A minibinder against the glycine cleavage system H protein

The starting design is a 70-residue minibinder, with an N-terminal loop and two helices, that sits against a largely acidic face of the glycine cleavage system H protein. All structures here are computed, and the verdicts on binding are drawn from those models rather than from measurement.

Target sequence: MSIPKDLRYSGEHEWVKVEGEKARIGITHFAQSELGDIVFVELPEVGAEIKADEPFGSVESVKTVSELYAPINGTVVEVNEDLDDSPEFVNESPYEKAWMIVVEPSDASEIEKLMTAEQYEEMTQED

Starting binder sequence: PFSFAFQRLLNIPYTYRSLRKTKRAIEYLIYLIAKYLIVGDEGVTEEEFENRVEALEFYIMRYRNLKRQQ

Co-folded model of the target and the binder:
Amino acid sequence: MSIPKDLRYSGEHEWVKVEGEKARIGITHFAQSELGDIVFVELPEVGAEIKADEPFGSVESVKTVSELYAPINGTVVEVNEDLDDSPEFVNESPYEKAWMIVVEPSDASEIEKLMTAEQYEEMTQED
Amino acid sequence: PFSFAFQRLLNIPYTYRSLRKTKRAIEYLIYLIAKYLIVGDEGVTEEEFENRVEALEFYIMRYRNLKRQQ
């Protein structure tokens, strides 16, 4: 199971990549494997405010619908519109093609409070 | 673990766009099912295959219902 070392992780299986003053967000390989085949992704609009630990969107798989939880507070500045027509990218390429949103964090120091790859790996193995 | 919930039919506001997305889901599931049966896919369990078949039936019904609302 791939857990990139340069990302930060939430307890709800979202990853965060710092890109200058912005942060890119998606779900992990573990999350998509547990969900199964993804057939719909619903994401917010550019300009939407997201709040840590609150839903920002949803995914629908062949077996369930799951909410996507914001790992940090911020304002959405970019949305991956490829997922509208190619939701399967979430299964195929969760860390590259299937980034979901880019945000401007309200407080970038919140990212340092998220789990490192090592911490996230430990959390997923405790179960 | 991920939360599992009943999917309520809230797609009435999604008439045309939901129809297109539902059609795409059907096409993709048909592809995955055919790949499993004809070519083989060692990474796919029998349970995962069955989930795809059940989902295909569900999305075909959704597609037909949405189309009647056109």

From the binder's first helix, Arg20 and Lys21 form salt bridges with the target's Asp85 and Asp84, Ala25 rests on Val39, and Tyr28 lies against Glu88. From the second, Arg52 pairs with the target's Asp37 and Arg62 with Glu60, while Tyr59 covers Val39 and Phe40 and hydrogen bonds to Glu60. In the loop, Phe2 leans on the target's Glu34. All substitutions below are in the binder.

In the serine 18 to leucine mutant, predicted recognition of the target is greatly improved over the starting design. This first-helix serine has no lasting contact, whereas leucine reaches the target's Phe40, plausibly sheltering the ring from water. The binder shifts, and its Lys21 gains bonds to the target's Glu42 and Val41 backbone, while Arg24 loses several contacts. Leu18 is carried forward.

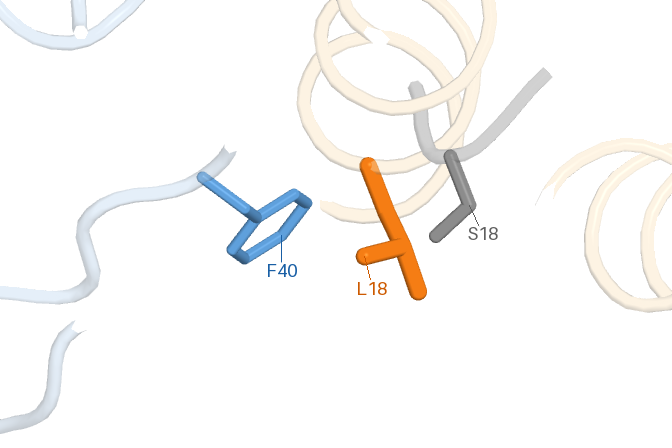
Serine 18 to leucine beside the target's Phe40, with the old side chain in gray, the new in orange and target residues in blue. Dashes in these pictures mark polar contacts in a single prediction; a bond that most other predictions lack is treated as absent in the text.

The next mutant combines arginine 24 to alanine, phenylalanine 58 to histidine and arginine 62 to lysine. It is predicted to bind more weakly than the best design so far. Ala24 still touches the target's Asp85 but cannot hydrogen bond to its backbone. On the second helix, His58 loses a faint contact with Glu60 and Lys62 loses the salt bridge to it. These polar losses may share the blame.

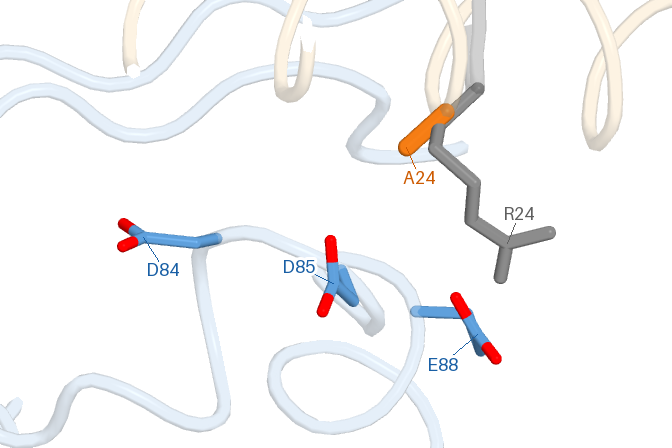
Arginine 24 to alanine near the target's Asp84, Asp85 and Glu88.

If arginine 17 to lysine, arginine 20 to glutamate and alanine 25 to lysine are made together in the first helix, the binder is expected to bind far worse. No reliable placement emerges. The original residues meet the target's Asp84, Asp85 and Val39, respectively. Glu20 would face a like charge and Lys25 could crowd a nonpolar contact, but neither is tested alone.

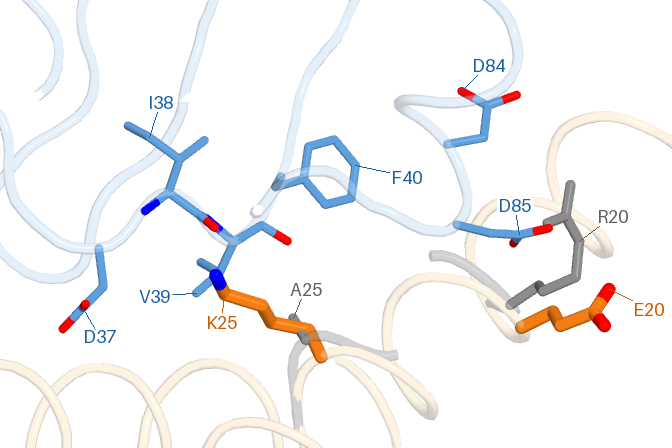
Alanine 25 to lysine and arginine 20 to glutamate, overlaid on the earlier pose near the target's Val39, Phe40 and Asp85.

Phenylalanine 6 to histidine yields a binder predicted to grip the target more firmly than the best design so far. This loop phenylalanine has no consistent partner, but histidine settles against the target's Thr64. A smaller, more polar ring may better suit that hydroxyl-bearing neighbor. His6 is kept.

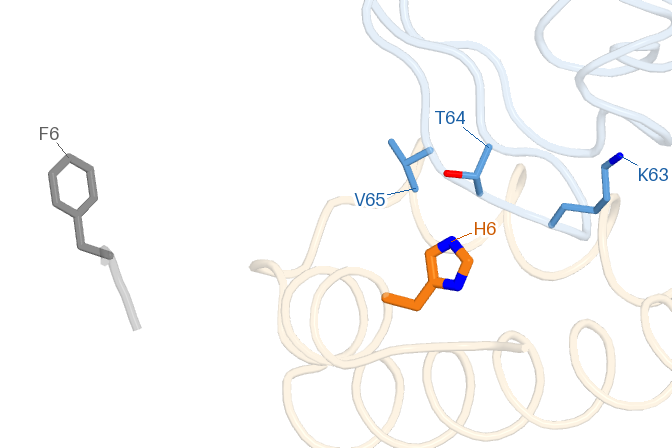
Phenylalanine 6 to histidine by the target's Lys63, Thr64 and Val65, with the old binder overlaid on the new pose.

In the arginine 24 to lysine mutant, computed recognition is about equal to that of the best design so far. Lysine stays against the target's Asp85 but gives up the hydrogen bond to its backbone and a salt bridge with Glu88. Those bonds seem dispensable, or are offset by a new contact between the binder's Tyr28 and the target's Val39. Arg24 stays.

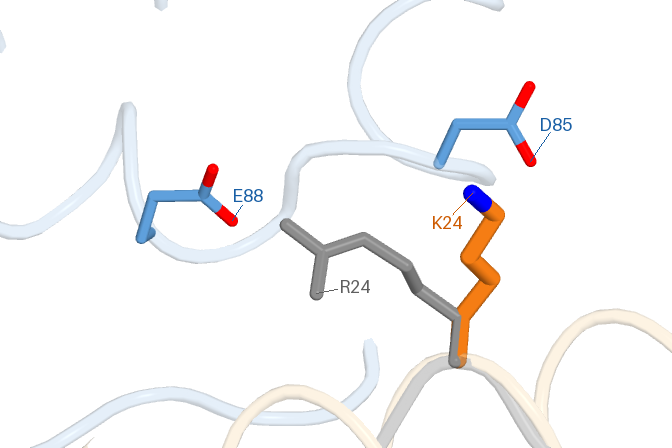
Arginine 24 to lysine beside the target's Asp85 and Glu88.

Tyrosine 28 to phenylalanine is evaluated next, and this binder is predicted to bind much more weakly. Either ring lies against the target's Glu88, but the pose moves, parting the binder's Arg24 from Glu88 and its Leu32 from Asp37. The hydroxyl may suit these acidic surroundings, although no hydrogen bond of its own is seen that would explain so large a loss.

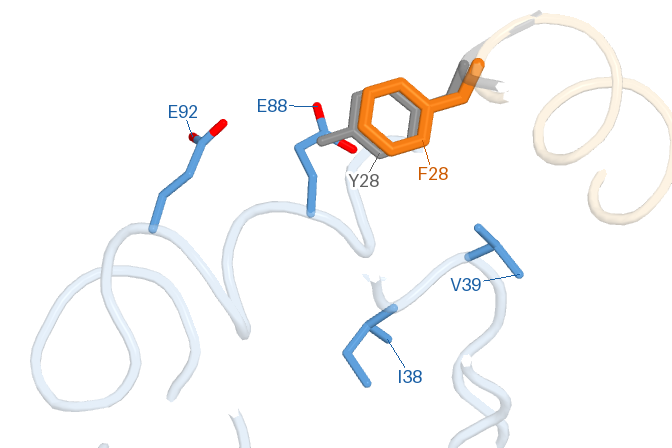
Tyrosine 28 to phenylalanine among the target's Val39, Glu88 and Glu92.

If glutamate 50 to arginine is made, the binder is expected to bind about equally well. Neither side chain reaches the target from this second-helix position, and neither the charge reversal nor a new contact between the binder's Ala5 and the target's Val65 brings a clear benefit. The mutant is set aside.

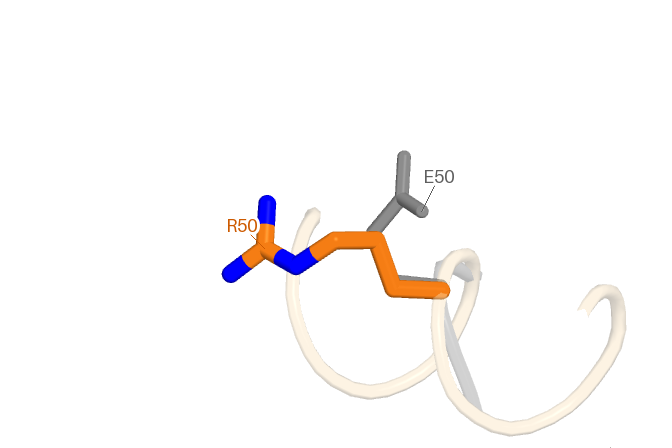
Glutamate 50 to arginine, with no target residue near enough to draw.

Combining leucine 18 to phenylalanine, lysine 21 to arginine and tyrosine 28 to phenylalanine yields a binder predicted to grip far less firmly. The model cannot place it with confidence. Bulkier side chains may fit poorly around the target's Phe40, which Leu18 and Lys21 both touch, but Phe28 is already costly alone and could account for much of the decline.

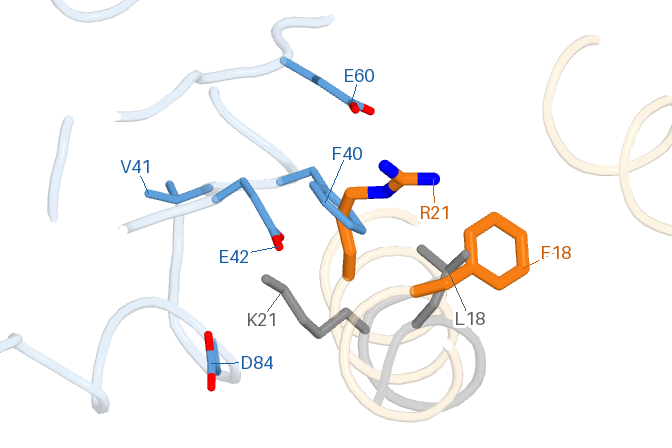
Lysine 21 to arginine and leucine 18 to phenylalanine, overlaid on the earlier pose near the target's Phe40, Glu42 and Asp84.

In the mutant with lysine 21 to glycine, tyrosine 28 to valine and arginine 52 to serine, predicted recognition is much poorer, and the pose is uncertain. The substitutions remove side chains that pair with the target's Glu42, Asp84 and Asp37, along with the ring against Glu88. Glycine may also loosen the first helix. The individual costs cannot be separated.

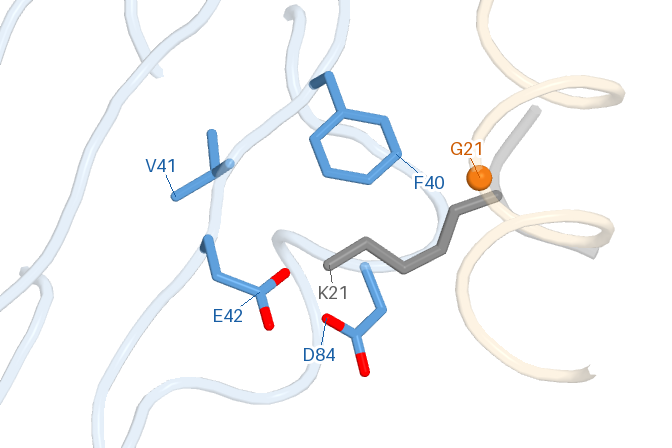
Lysine 21 to glycine, overlaid on the earlier pose by the target's Phe40, Glu42 and Asp84.

The next mutant carries glutamine 7 to lysine, arginine 17 to lysine and glutamate 50 to arginine. It is predicted to bind more strongly than the best design so far. Lys7 newly brushes the target's Val65, Lys17 only grazes Asp84 where arginine bridged to it and Glu42, and Arg50 stays clear. The binder's Leu18 leaves Phe40, and Lys21 and Arg24 lose hydrogen bonds to the target's backbone. In the loop, however, Pro1 gains the target's His13, and Arg8 gains Glu60 and Val62. Better seating of the loop may outweigh the helix's losses. All three substitutions are carried forward.

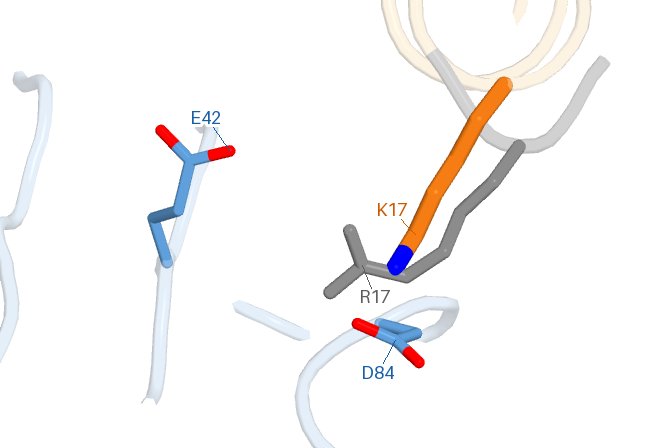
Arginine 17 to lysine near the target's Glu42 and Asp84.

If lysine 17 to arginine is made, reversing one of those substitutions, the binder is expected to bind far worse. Arginine restores the salt bridge with the target's Asp84, but the pose shifts, and the binder's Pro1, Ser3 and His6 lose contacts with His13, Glu12 and Thr64, respectively. Lysine thus matters in this setting, perhaps because arginine's bridge favors a position that suits the loop less well.

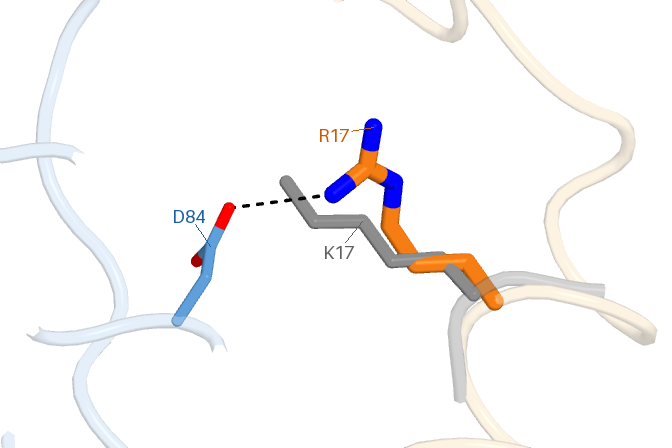
Lysine 17 to arginine beside the target's Asp84.

Making lysine 21 to isoleucine, tyrosine 28 to phenylalanine and leucine 32 to glutamate yields a binder predicted to grip much less firmly. No dependable pose is found. Isoleucine cannot replace the salt bridge to the target's Asp84, and glutamate brings negative charge to where leucine skims Asp37. With the unfavorable Phe28 also present, these explanations remain tentative.

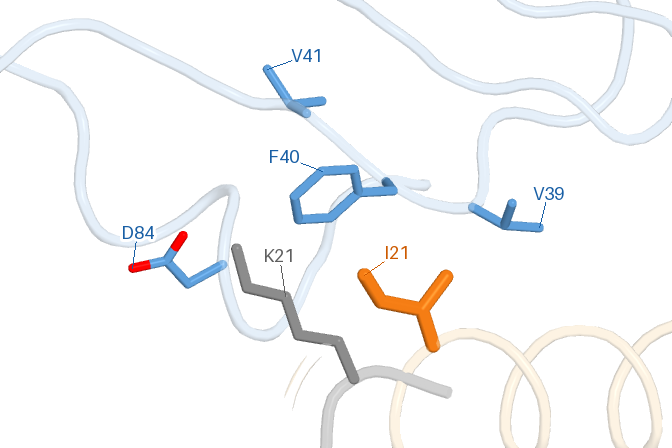
Lysine 21 to isoleucine among the target's Val39, Phe40 and Asp84.

In the mutant with arginine 20 to tyrosine, arginine 24 to isoleucine and arginine 62 to asparagine, computed recognition is far poorer, and the binder's position is unresolved. Arg20 and Arg24 meet the target's Asp85, and Arg62 pairs with Glu60. Stripping positive charge from both helices probably weakens their attraction to this acidic face.

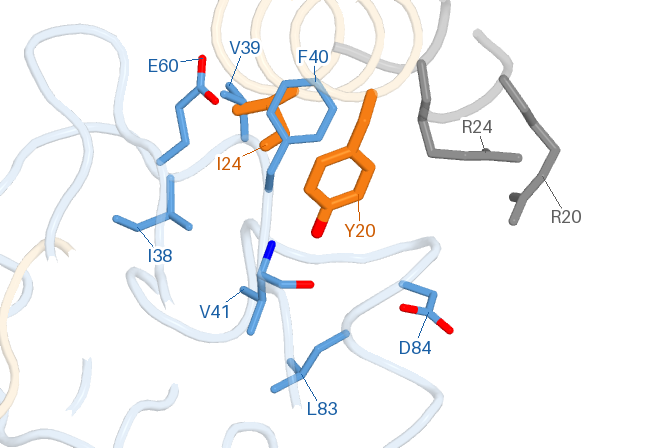
Arginine 24 to isoleucine and arginine 20 to tyrosine, overlaid on the earlier pose near the target's Val39, Phe40 and Asp84.

Arginine 62 to lysine is now evaluated alone, and the binder is predicted to bind much more weakly. Lysine merely skims the target's Phe40 and Glu60, forming no salt bridge. The pose moves: the binder's Lys17 and Leu18 gain Asp84 and Phe40, while Pro1, Ser3 and His6 lose contacts. Charge alone appears insufficient, and Glu60 may need arginine's longer reach and broad guanidinium group.

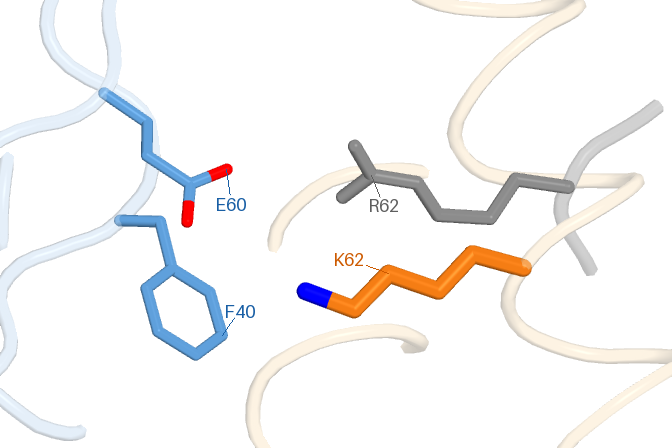
Arginine 62 to lysine beside the target's Phe40 and Glu60.

If arginine 8 to lysine is made in the loop, the binder is expected to bind about as well as the best design so far. Lysine loses touch with the target's Lys63 but still lies along Glu60, Val62, Thr64 and Val65, and keeps the hydrogen bond to the Val62 backbone. Either long, basic side chain seems to serve. Arg8 is retained.

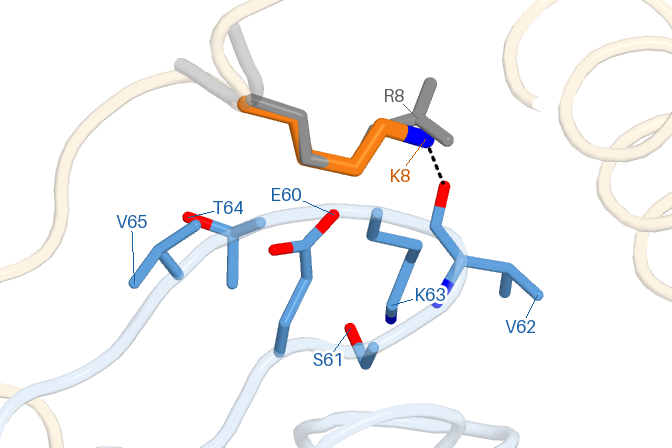
Arginine 8 to lysine along the target's Glu60 to Val65.

Proline 1 to isoleucine yields a binder predicted to grip about as firmly. Both residues touch the target's His13 and hydrogen bond to Ser66 through their own backbone. Isoleucine also reaches Leu35 and trades packing against Glu12 for a backbone hydrogen bond, with no clear net gain. The terminus appears to accept either nonpolar side chain, and Pro1 stays.

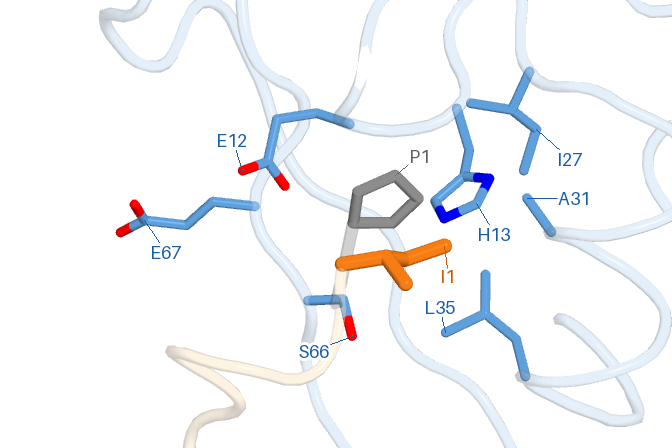
Proline 1 to isoleucine near the target's Glu12, His13, Leu35 and Ser66.

In the mutant with serine 3 to alanine, lysine 17 to methionine and alanine 25 to leucine, predicted recognition is much poorer, with no trustworthy arrangement of the pair. Alanine lacks the hydroxyl that bonds to the target's Glu12, methionine removes a charge near Asp84, and leucine may be too large against Val39 and Phe40. Any of these could contribute.

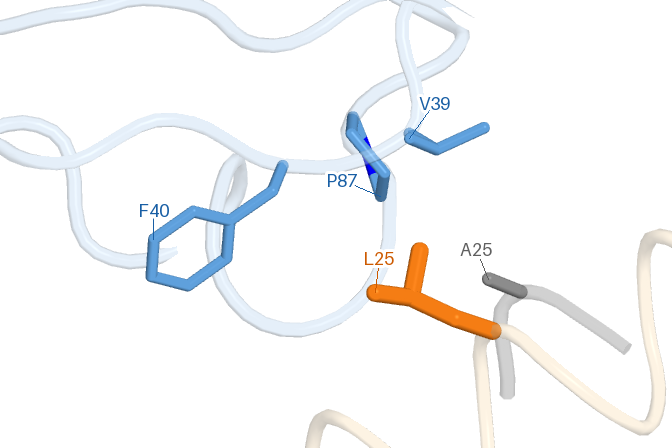
Alanine 25 to leucine near the target's Val39, Phe40 and Pro87.

Histidine 6 to aspartate is evaluated, and this binder is predicted to bind more weakly. Histidine rests on the target's Val65, and its backbone hydrogen bonds to Thr64 and Val65. Aspartate holds none of these contacts, and the binder's Pro1 and Ser3 lose contacts too, although the first helix gains some. A short, negative side chain probably seats the loop poorly on an acidic target.

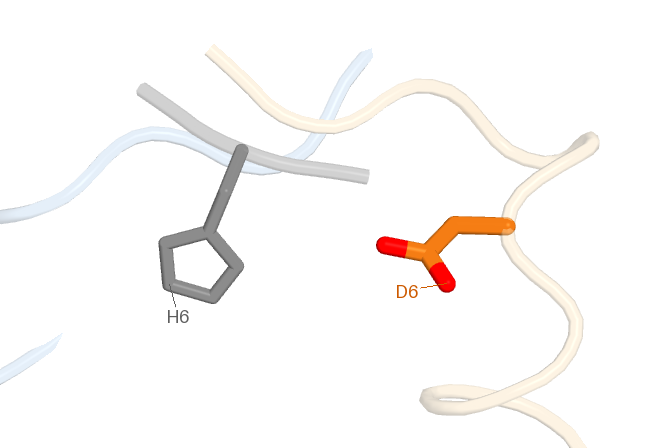
Histidine 6 to aspartate, with the old binder overlaid on the new pose and no target residue near enough to draw.

The best design overall carries His6, Lys7, Lys17, Leu18 and Arg50. It is predicted to bind far better than the starting design, and its interface is modelled with confidence.

Final binder sequence: PFSFAHKRLLNIPYTYKLLRKTKRAIEYLIYLIAKYLIVGDEGVTEEEFRNRVEALEFYIMRYRNLKRQQ

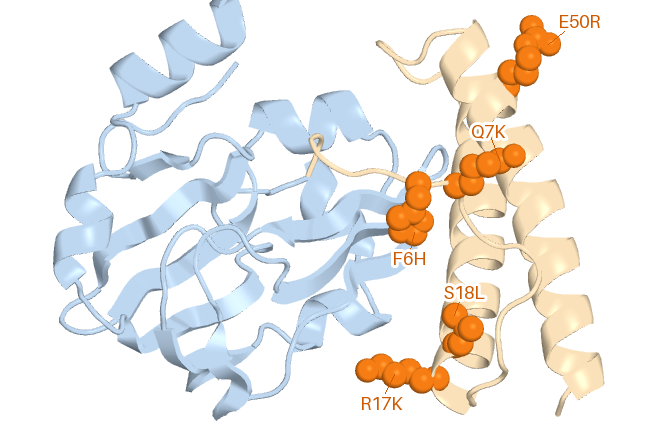
The final complex, with the target in pale blue, the binder in pale orange and the side chains that differ from the start as orange spheres.

Against this target, the predictions favor a well-seated N-terminal loop beside two helices that offer positive charge. In the loop, they favor proline or isoleucine at position 1, histidine at 6 over phenylalanine or aspartate, and arginine or lysine at 8. The binder's Phe2 lies among the target's His13, Phe30 and Leu35, Ser3 bonds to Glu12, and the loop's backbone pairs with Val65 and Glu67.

On the helices, the clearest preferences are arginine at 62 for the target's Glu60, tyrosine at 28 against Glu88, and, in the final setting, lysine at 17. Leucine at 18 helps early, though its Phe40 contact does not persist, and position 24 accepts arginine or lysine. Arg20, Lys21 and Arg52 supply salt bridges, while Ala25 and Tyr59 cover the target's Val39 and Phe40. The first four of these are changed only in combination and Tyr59 not at all, so their individual needs are less certain.

The predictions discourage removing several basic residues together, placing acidic ones at the interface, and assuming that similar side chains are interchangeable. They also count against a salt bridge gained on the first helix at the expense of the loop's hold.